Q: What surface of the target does the binder cover?

A: The binder, a nanobody, covers a mostly helical patch and adjoining loops on an OmpR/PhoB-type domain-containing protein from Streptomyces. All structures and binding outcomes here are computed predictions, not measurements.

Q: These are the starting sequences, each numbered sequentially rather than by an antibody scheme.

Target: MLVARLRALARRAAAVAPPVLAGSDLSLDVAGRVCRRAGARVELTPREFAVLELLARRAGQAVSKTDLLYHAWPDEAVDPNLVEAHVSALRKKVDAAFHRKSLQTVRGIGYRLVDDRERD

Binder: QVQLQESGGGLVQAGGSLRLSCAASGSISDNDIVGWYRQAPGKQREFVAISADGDTFYAGSVKGRFTISRDNAKNTVYLQMNSLEPEDTAVYYCNVEQGAGAYWGQGTQVTVSA

Modelled complex:
């Protein structure tokens, strides 16, 4: 957990994108719809990108399944299981493939993105 | 681009079973998210079943009665529907999320008579 991360984001003058965790190797370019982990491009579907985007914008905070649904599925009659399915797929793509555990389940609430190279 | 074609719909009496198939024009892998949705007249399309990363998820109204499965060697997704009820009457759509895209079939009609 560290304050240095927010300063780095403010200074890079990067594309208009949600903040990434400072010191993390995960980045999102929202305008370009590009996700990278450890320098490698990670191909995400539109729904996977939308879910990860909100989690990244609120990094370190628990985000409810309801908020994720309204963000990624705004015009559909939907079920929280859609979020569960997409978080499972995201974990494979951005965590398991890189031996990381940055996408956490927060029991009773939803999900949280953290920098797992630091303590919990 | 992936093209999807559903089949196996039809008319069935309540309590009966149907198996829907969705044939994909390209390869389907375990990394792809596959699913079934349905739309009854005058209603929004609603989630039925989804398979992602080896896990399966179901809408509450169909859990225990419907089973999603896939055969990647045949590039096909299935929906086994048991204990059908008139409320299951709808057009059923296959959905595949692959790469940077999401693809839909044209749908197959399922009609469950009382």
């Amino acid at each position: 957990m560290l304050v240095a991360r927010l300063r780095a984001l403010a200074r890079r003058a990067a594309a208009v994108a949600p903040p990434v965790l400072a010191g993390s190797d995960l980045s999102l370019d929202v305008a370009g719809r590009v996700c990278r982990r450890a320098g490698a491009r990670v191909e995400l579907t539109p729904r996977e990108f939308a879910v990860l985007e909100l989690l990244a914008r609120r990094a370190g905070q628990a985000v409810s399944k309801t908020d994720l649904l309204y963000h990624a599925w705004p015009d559909e009659a939907v079920d929280p299981n859609l979020v569960e399915a997409h978080v499972s797929a995201l974990r494979k793509k951005v965590d398991a493939a890189f031996h990381r555990k940055s996408l956490q389940t927060v029991r009773g609430i939803g999900y949280r993105l953290v920098d797992d190279r630091e303590r919990d | 681009q992936v093209q999807l074609q559903e089949s196996g719909g039809g008319l069935v009496q309540a309590g009966g079973s149907l198996r829907l198939s969705c044939a994909a024009s390209g390869s389907i892998s375990d990394n792809d998210i596959v699913g079934w949705y349905r739309q009854a007249p005058g209603k929004q399309r609603e989630f039925v079943a989804i398979s992602a990363d080896g896990d399966t998820f179901y809408a509450g109204s169909v859990k225990g009665r419907f089973t999603i499965s896939r055969d990647n060697a045949k590039n096909t997704v299935y929906l086994q529907m048991n204990s059908l009820e008139p409320e299951d009457t709808a057009v059923y759509y296959c959905n595949v999320e692959q790469g940077a895209g999401a693809y839909w079939g044209q749908g197959t009609q399922v009609t469950v008579s009382a």

Binder Ile50, in CDR2, rests against target Ala85. Does Ile50 to Arg damage the interface?

A: Yes, predicted binding suffers badly, and no reliable pose emerges. A long, charged side chain probably fits poorly against this small nonpolar residue.

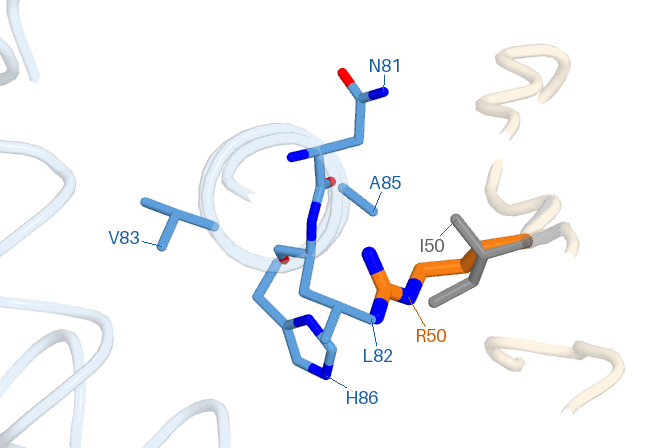
Ile50 to Arg, overlaid on the parent's pose near target Leu82, Ala85 and His86, with the old side chain gray, the new one orange and target residues blue. Each close-up shows one of several predicted models, with close polar atoms joined by dashes; the discussion ignores those that don't recur across predictions.

Q: How does Ile50 to Trp change binding at that same Ala85 contact?

A: It sharply erodes predicted binding, again leaving no dependable pose. Tryptophan is hydrophobic, so bulk is the likelier problem.

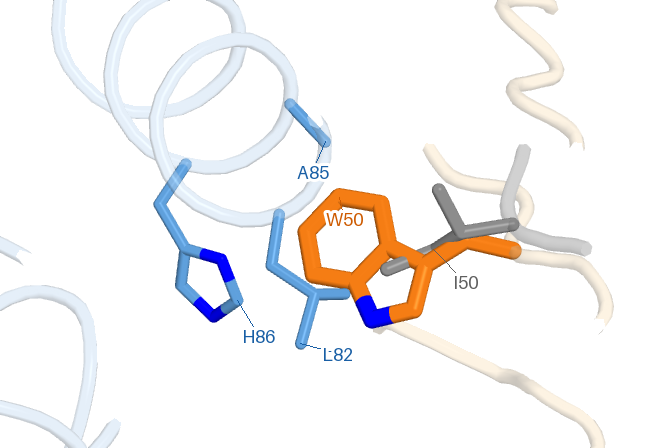
Ile50 to Trp, near target Leu82, Ala85 and His86.

Q: Binder Ala102, in CDR3, has no steady target contact. What would you expect from Ala102 to Glu?

A: Expect stronger binding, probably. Glutamate lies against target Arg47 and forms a salt bridge, apparently putting an idle position to use. This variant becomes the parent sequence, the base for further replacements.

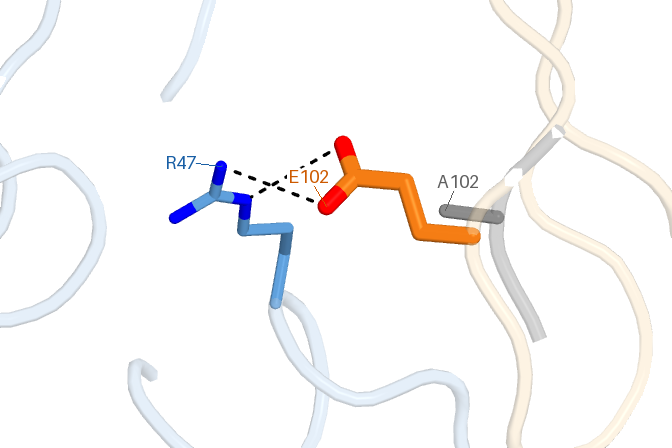
Ala102 to Glu, beside target Arg47.

Q: Does Glu102 to Asp, shortening that partner of target Arg47, weaken or strengthen binding?

A: It weakens predicted binding. Aspartate touches target Pro46 instead. It keeps the charge but, one carbon shorter, seems unable to reach Arg47.

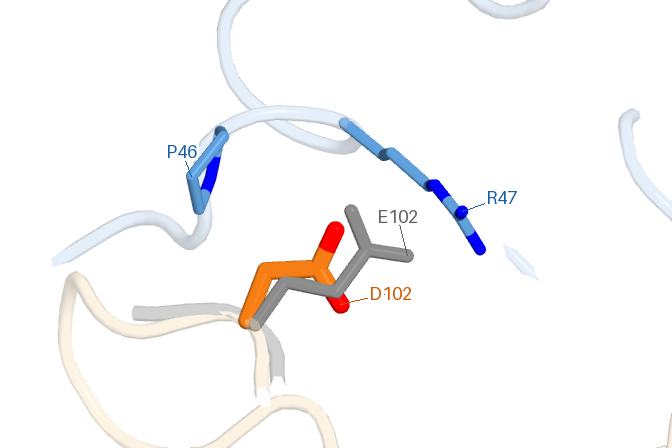
Glu102 to Asp, near target Pro46 and Arg47.

Q: Binder Gly99, in CDR3, makes a backbone hydrogen bond with target Thr45. Does Gly99 to Asp hurt?

A: No, binding likely holds. Aspartate sits against target Glu43, and contacts shift elsewhere, perhaps offsetting the like charges. The parent sequence keeps glycine.

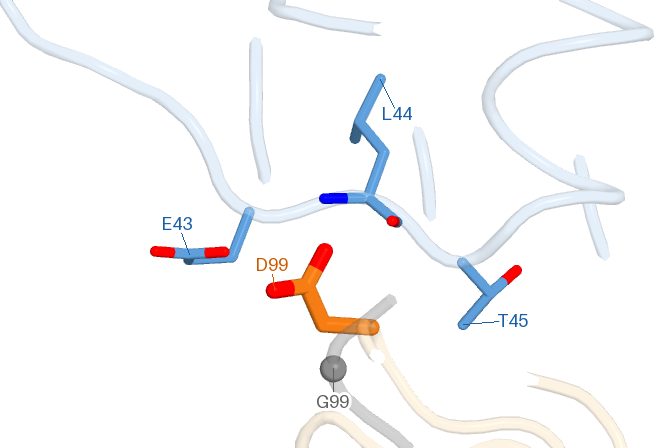
Gly99 to Asp, near target Glu43, Leu44 and Thr45.

Q: Binder Glu97, in CDR3, hydrogen-bonds to target Thr45 and His86 and touches Arg47. What does Glu97 to Asp do?

A: It erodes predicted binding severely, with no credible pose. Those hydrogen bonds probably require glutamate's full length.

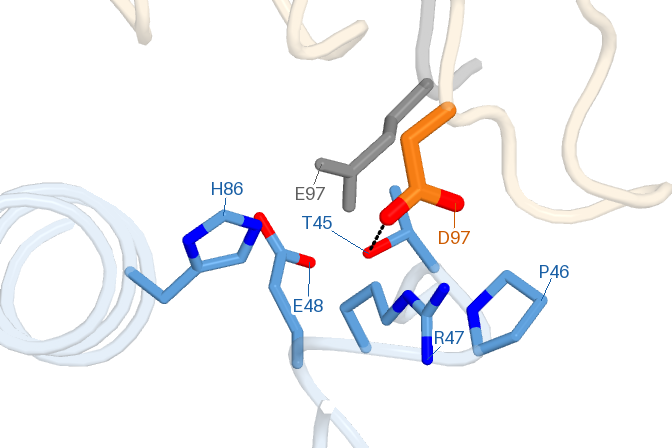
Glu97 to Asp, near target Thr45, Arg47 and His86.

Q: Binder Ile33, in CDR1, nestles against target Glu48, His86 and Ala89. What would you expect from Ile33 to His?

A: Expect roughly unchanged binding. Histidine touches and hydrogen-bonds to Glu48, which may compensate for lost packing. Isoleucine stays.

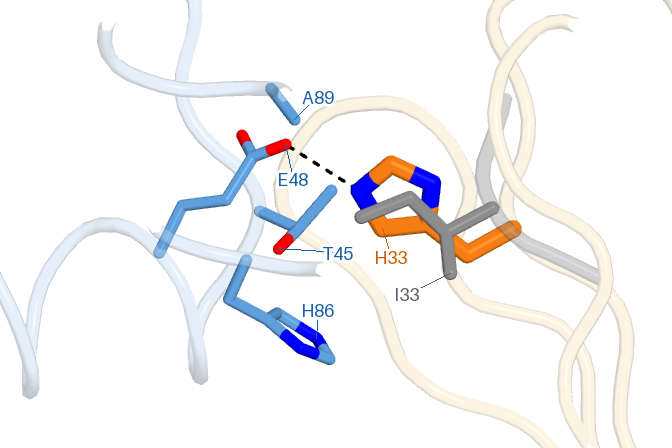
Ile33 to His, near target Glu48, His86 and Ala89.

Q: Binder Tyr58, in CDR2, has a backbone hydrogen bond to target Asn81. Does Tyr58 to Gln weaken or strengthen binding?

A: Neither; the prediction is steady. Glutamine only grazes target Asp79 and Asn81, while binder Gln44 gains contacts with target Asp75 and Glu76. The ring seems dispensable, though the parent sequence retains it.

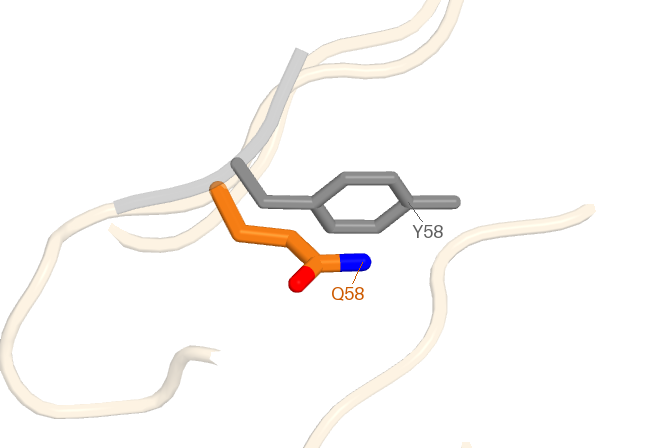
Tyr58 to Gln, with no target residue close enough to draw.

Q: Returning to binder Ile50 on target Ala85, does Ile50 to His damage the interface?

A: Yes, binding likely suffers. Histidine leans on target Leu82 instead, and binder Ala52 also loses Ala85. This spot seems to suit a compact aliphatic side chain.

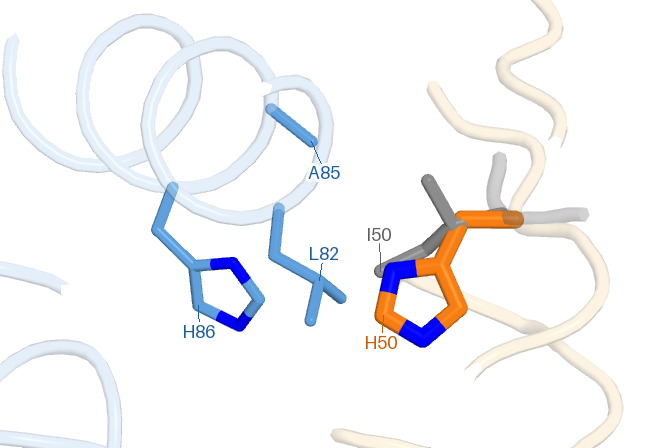
Ile50 to His, near target Leu82, Ala85 and His86.

Q: How does Ile33 to Thr change binding, given isoleucine's contacts with target Glu48, His86 and Ala89?

A: It erodes predicted binding. Threonine merely brushes Glu48 and His86, and is probably too small to fill the space.

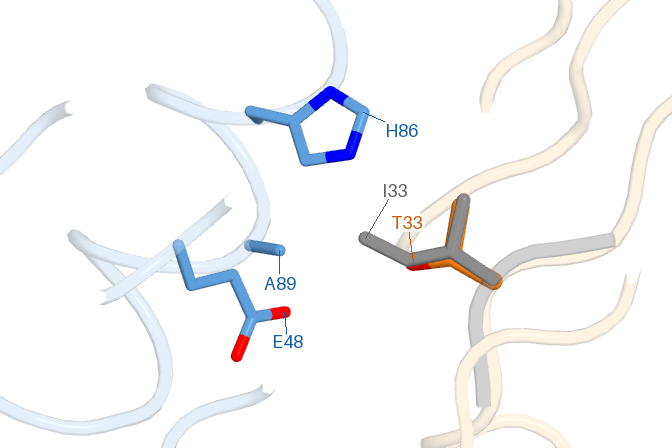
Ile33 to Thr, near target Glu48, His86 and Ala89.

Q: Binder Gly101, in CDR3, lightly touches target Pro46. What would you expect from Gly101 to Asp?

A: Expect weaker binding, likely. Aspartate only skims target Thr45 and Pro46, so the contacts don't explain the loss. The loop may need glycine's flexibility.

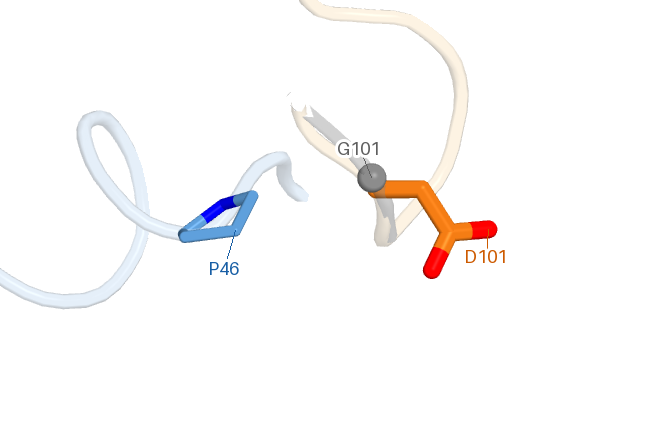
Gly101 to Asp, beside target Pro46.

Q: Binder Asp53, in CDR2, forms a salt bridge with target Lys92. Does Asp53 to Tyr weaken or strengthen binding?

A: Neither, by prediction. Tyrosine lies against Lys92 with a backbone hydrogen bond, and binder Asp55 takes over the salt bridge, possibly compensating. The replacement is not kept.

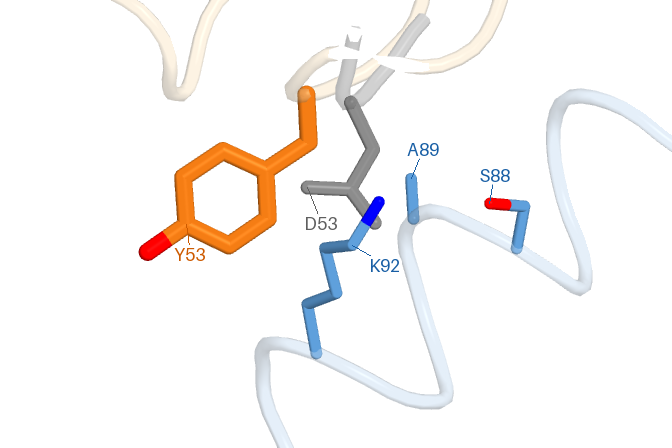
Asp53 to Tyr, near target Ser88, Ala89 and Lys92.

Q: Does Glu102 to Leu, at the salt bridge with target Arg47, damage the interface?

A: No, binding likely holds. Leucine packs against target Pro46 and Arg47, while binder Tyr37 gains hydrogen bonds to target Arg47 and Trp73. Contact with Arg47 may matter more than charge. Glutamate remains.

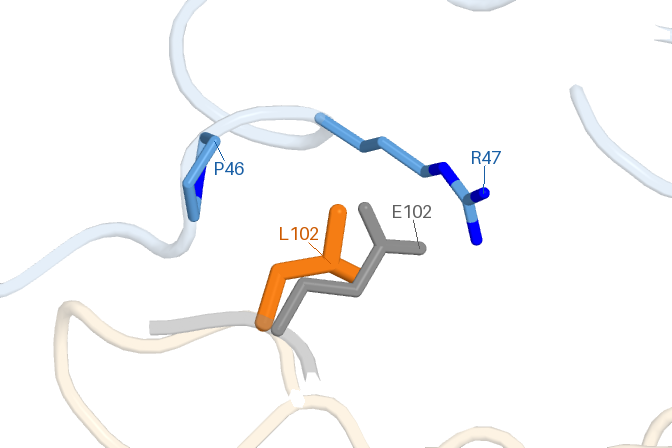
Glu102 to Leu, near target Pro46 and Arg47.

Q: How does Glu97 to Ser change binding, given glutamate's bonds to target Thr45 and His86?

A: It greatly erodes predicted binding, and no trustworthy pose remains. Serine, like aspartate, is presumably too short to span those partners.

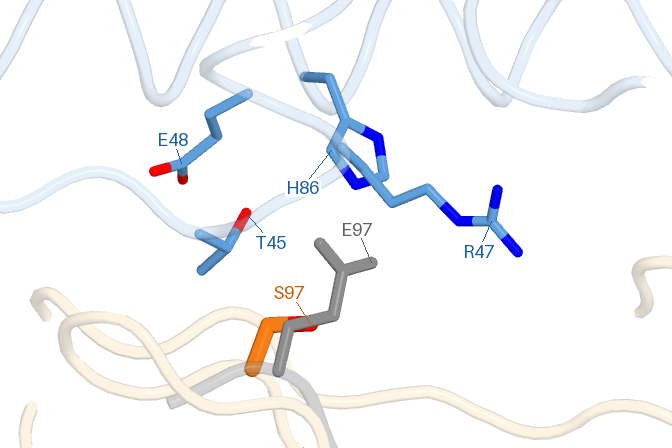
Glu97 to Ser, near target Thr45, Arg47 and His86.

Q: What would you expect from Asp53 to Ala, where aspartate pairs with target Lys92?

A: Expect stronger binding, probably. Alanine tucks against target Ala89 and Lys92. The salt bridge appears unnecessary, and a methyl group may fit this helix face without the cost of shielding a charge from water. This becomes the parent sequence.

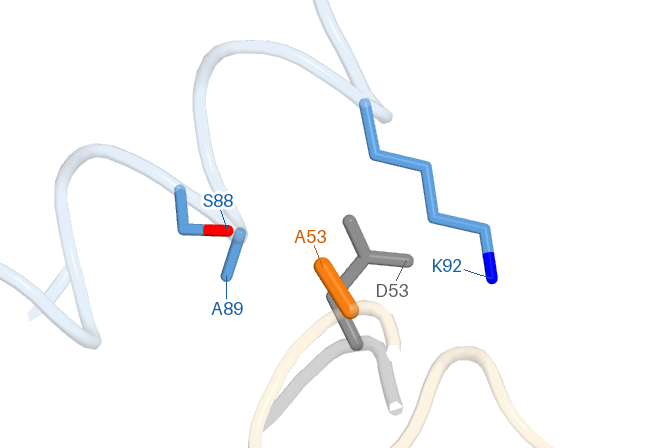
Asp53 to Ala, near target Ser88, Ala89 and Lys92.

Q: Binder Ala100, in CDR3, now just grazes target Leu44 and Pro46. Does Ala100 to Asp weaken or strengthen binding?

A: Neither; predicted binding is steady. Aspartate makes only a glancing contact with Pro46, suggesting a peripheral position. Alanine stays.

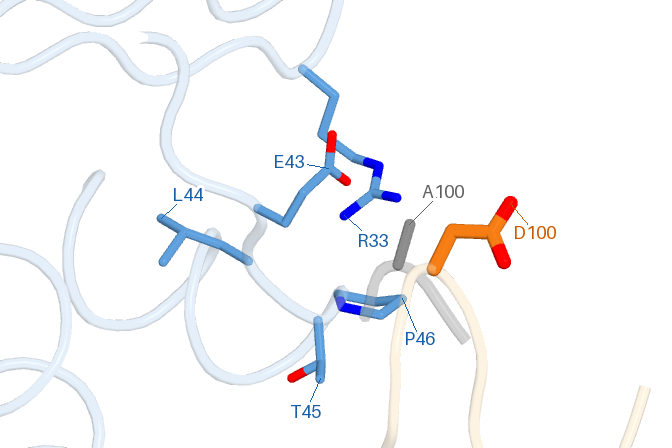
Ala100 to Asp, near target Leu44 and Pro46.

Q: Binder Ile33 now rests on target Glu48 and His86. Does Ile33 to Ala damage the interface?

A: Yes, binding likely suffers. Alanine scarcely reaches target Thr45, and binder Ile50 and Ala52 lose target Ala85. As with threonine, the side chain seems too small.

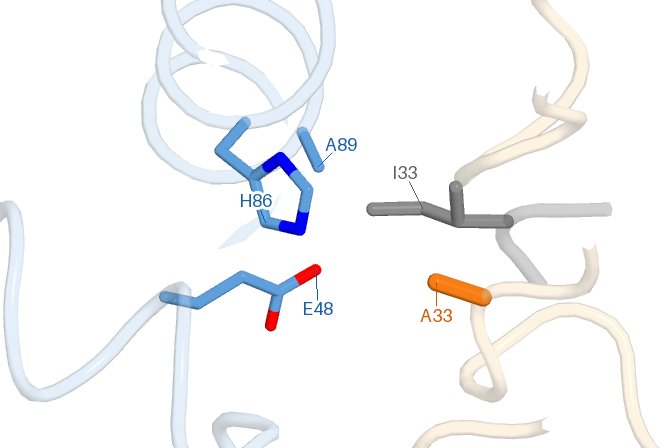
Ile33 to Ala, near target Glu48, His86 and Ala89.

Q: Binder Gly99 now only skims target Glu43, Leu44 and Thr45. How does Gly99 to Tyr change binding?

A: It boosts predicted binding. Tyrosine lies against Glu43 and hydrogen-bonds to target Arg41, while binder Asn31 gains a backbone hydrogen bond to target Lys93. The ring probably supplies reach that glycine and aspartate lack. This becomes the parent sequence.

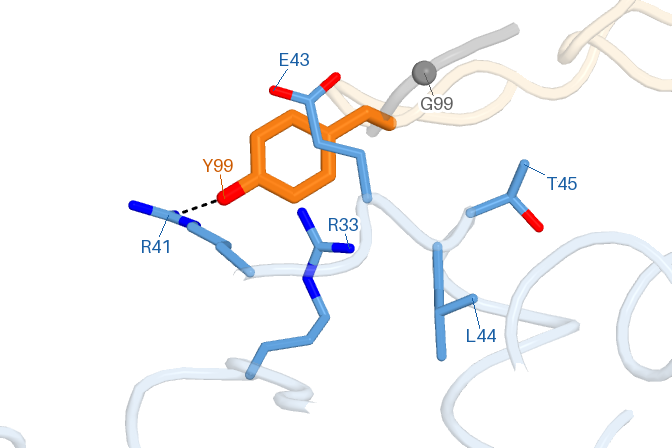
Gly99 to Tyr, near target Arg41, Glu43 and Thr45.

Q: Binder Ala100 has no steady target contact in this parent sequence. What would you expect from Ala100 to Leu?

A: Expect roughly unchanged binding. Leucine only brushes target Arg33, Leu44 and Pro46, apparently too lightly to matter, and is not kept.

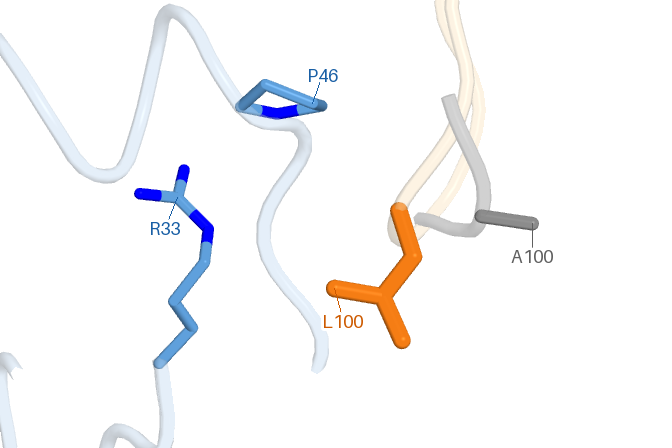
Ala100 to Leu, near target Arg33 and Pro46.

Q: Which design comes out best?

A: The one combining Ala102 to Glu, Asp53 to Ala and Gly99 to Tyr. Its modelled interface is confident, and it is predicted to bind far better than the starting design.

Final binder: QVQLQESGGGLVQAGGSLRLSCAASGSISDNDIVGWYRQAPGKQREFVAISAAGDTFYAGSVKGRFTISRDNAKNTVYLQMNSLEPEDTAVYYCNVEQYAGEYWGQGTQVTVSA

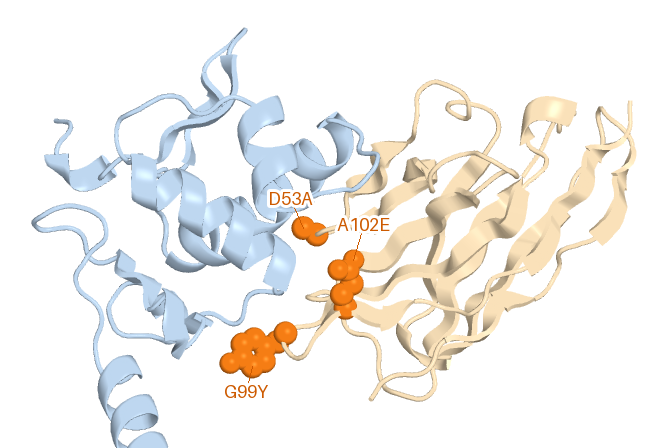
The final complex, with the target pale blue, the binder pale orange and side chains that differ from the start as orange spheres.

Q: What does this target want from a binder?

A: The predictions favor a core of binder Glu97, long enough to hydrogen-bond to target Thr45 and His86, and compact, hydrophobic Ile50 on target Ala85. Binder position 33 needs enough bulk to meet target Glu48, as isoleucine or histidine provides. Binder Phe47 and Phe57 also pack around target Asn81, though neither is varied here.

Around that core, the predictions favor alanine at binder position 53 against target Ala89 and Lys92, tyrosine at 99 reaching target Arg41, and glutamate or leucine at 102 against target Arg47. Binder positions 58 and 100 tolerate the replacements tried. The predictions argue against shortening 97, putting bulky or polar side chains at 50, shrinking 33, and placing aspartate at 101 or 102.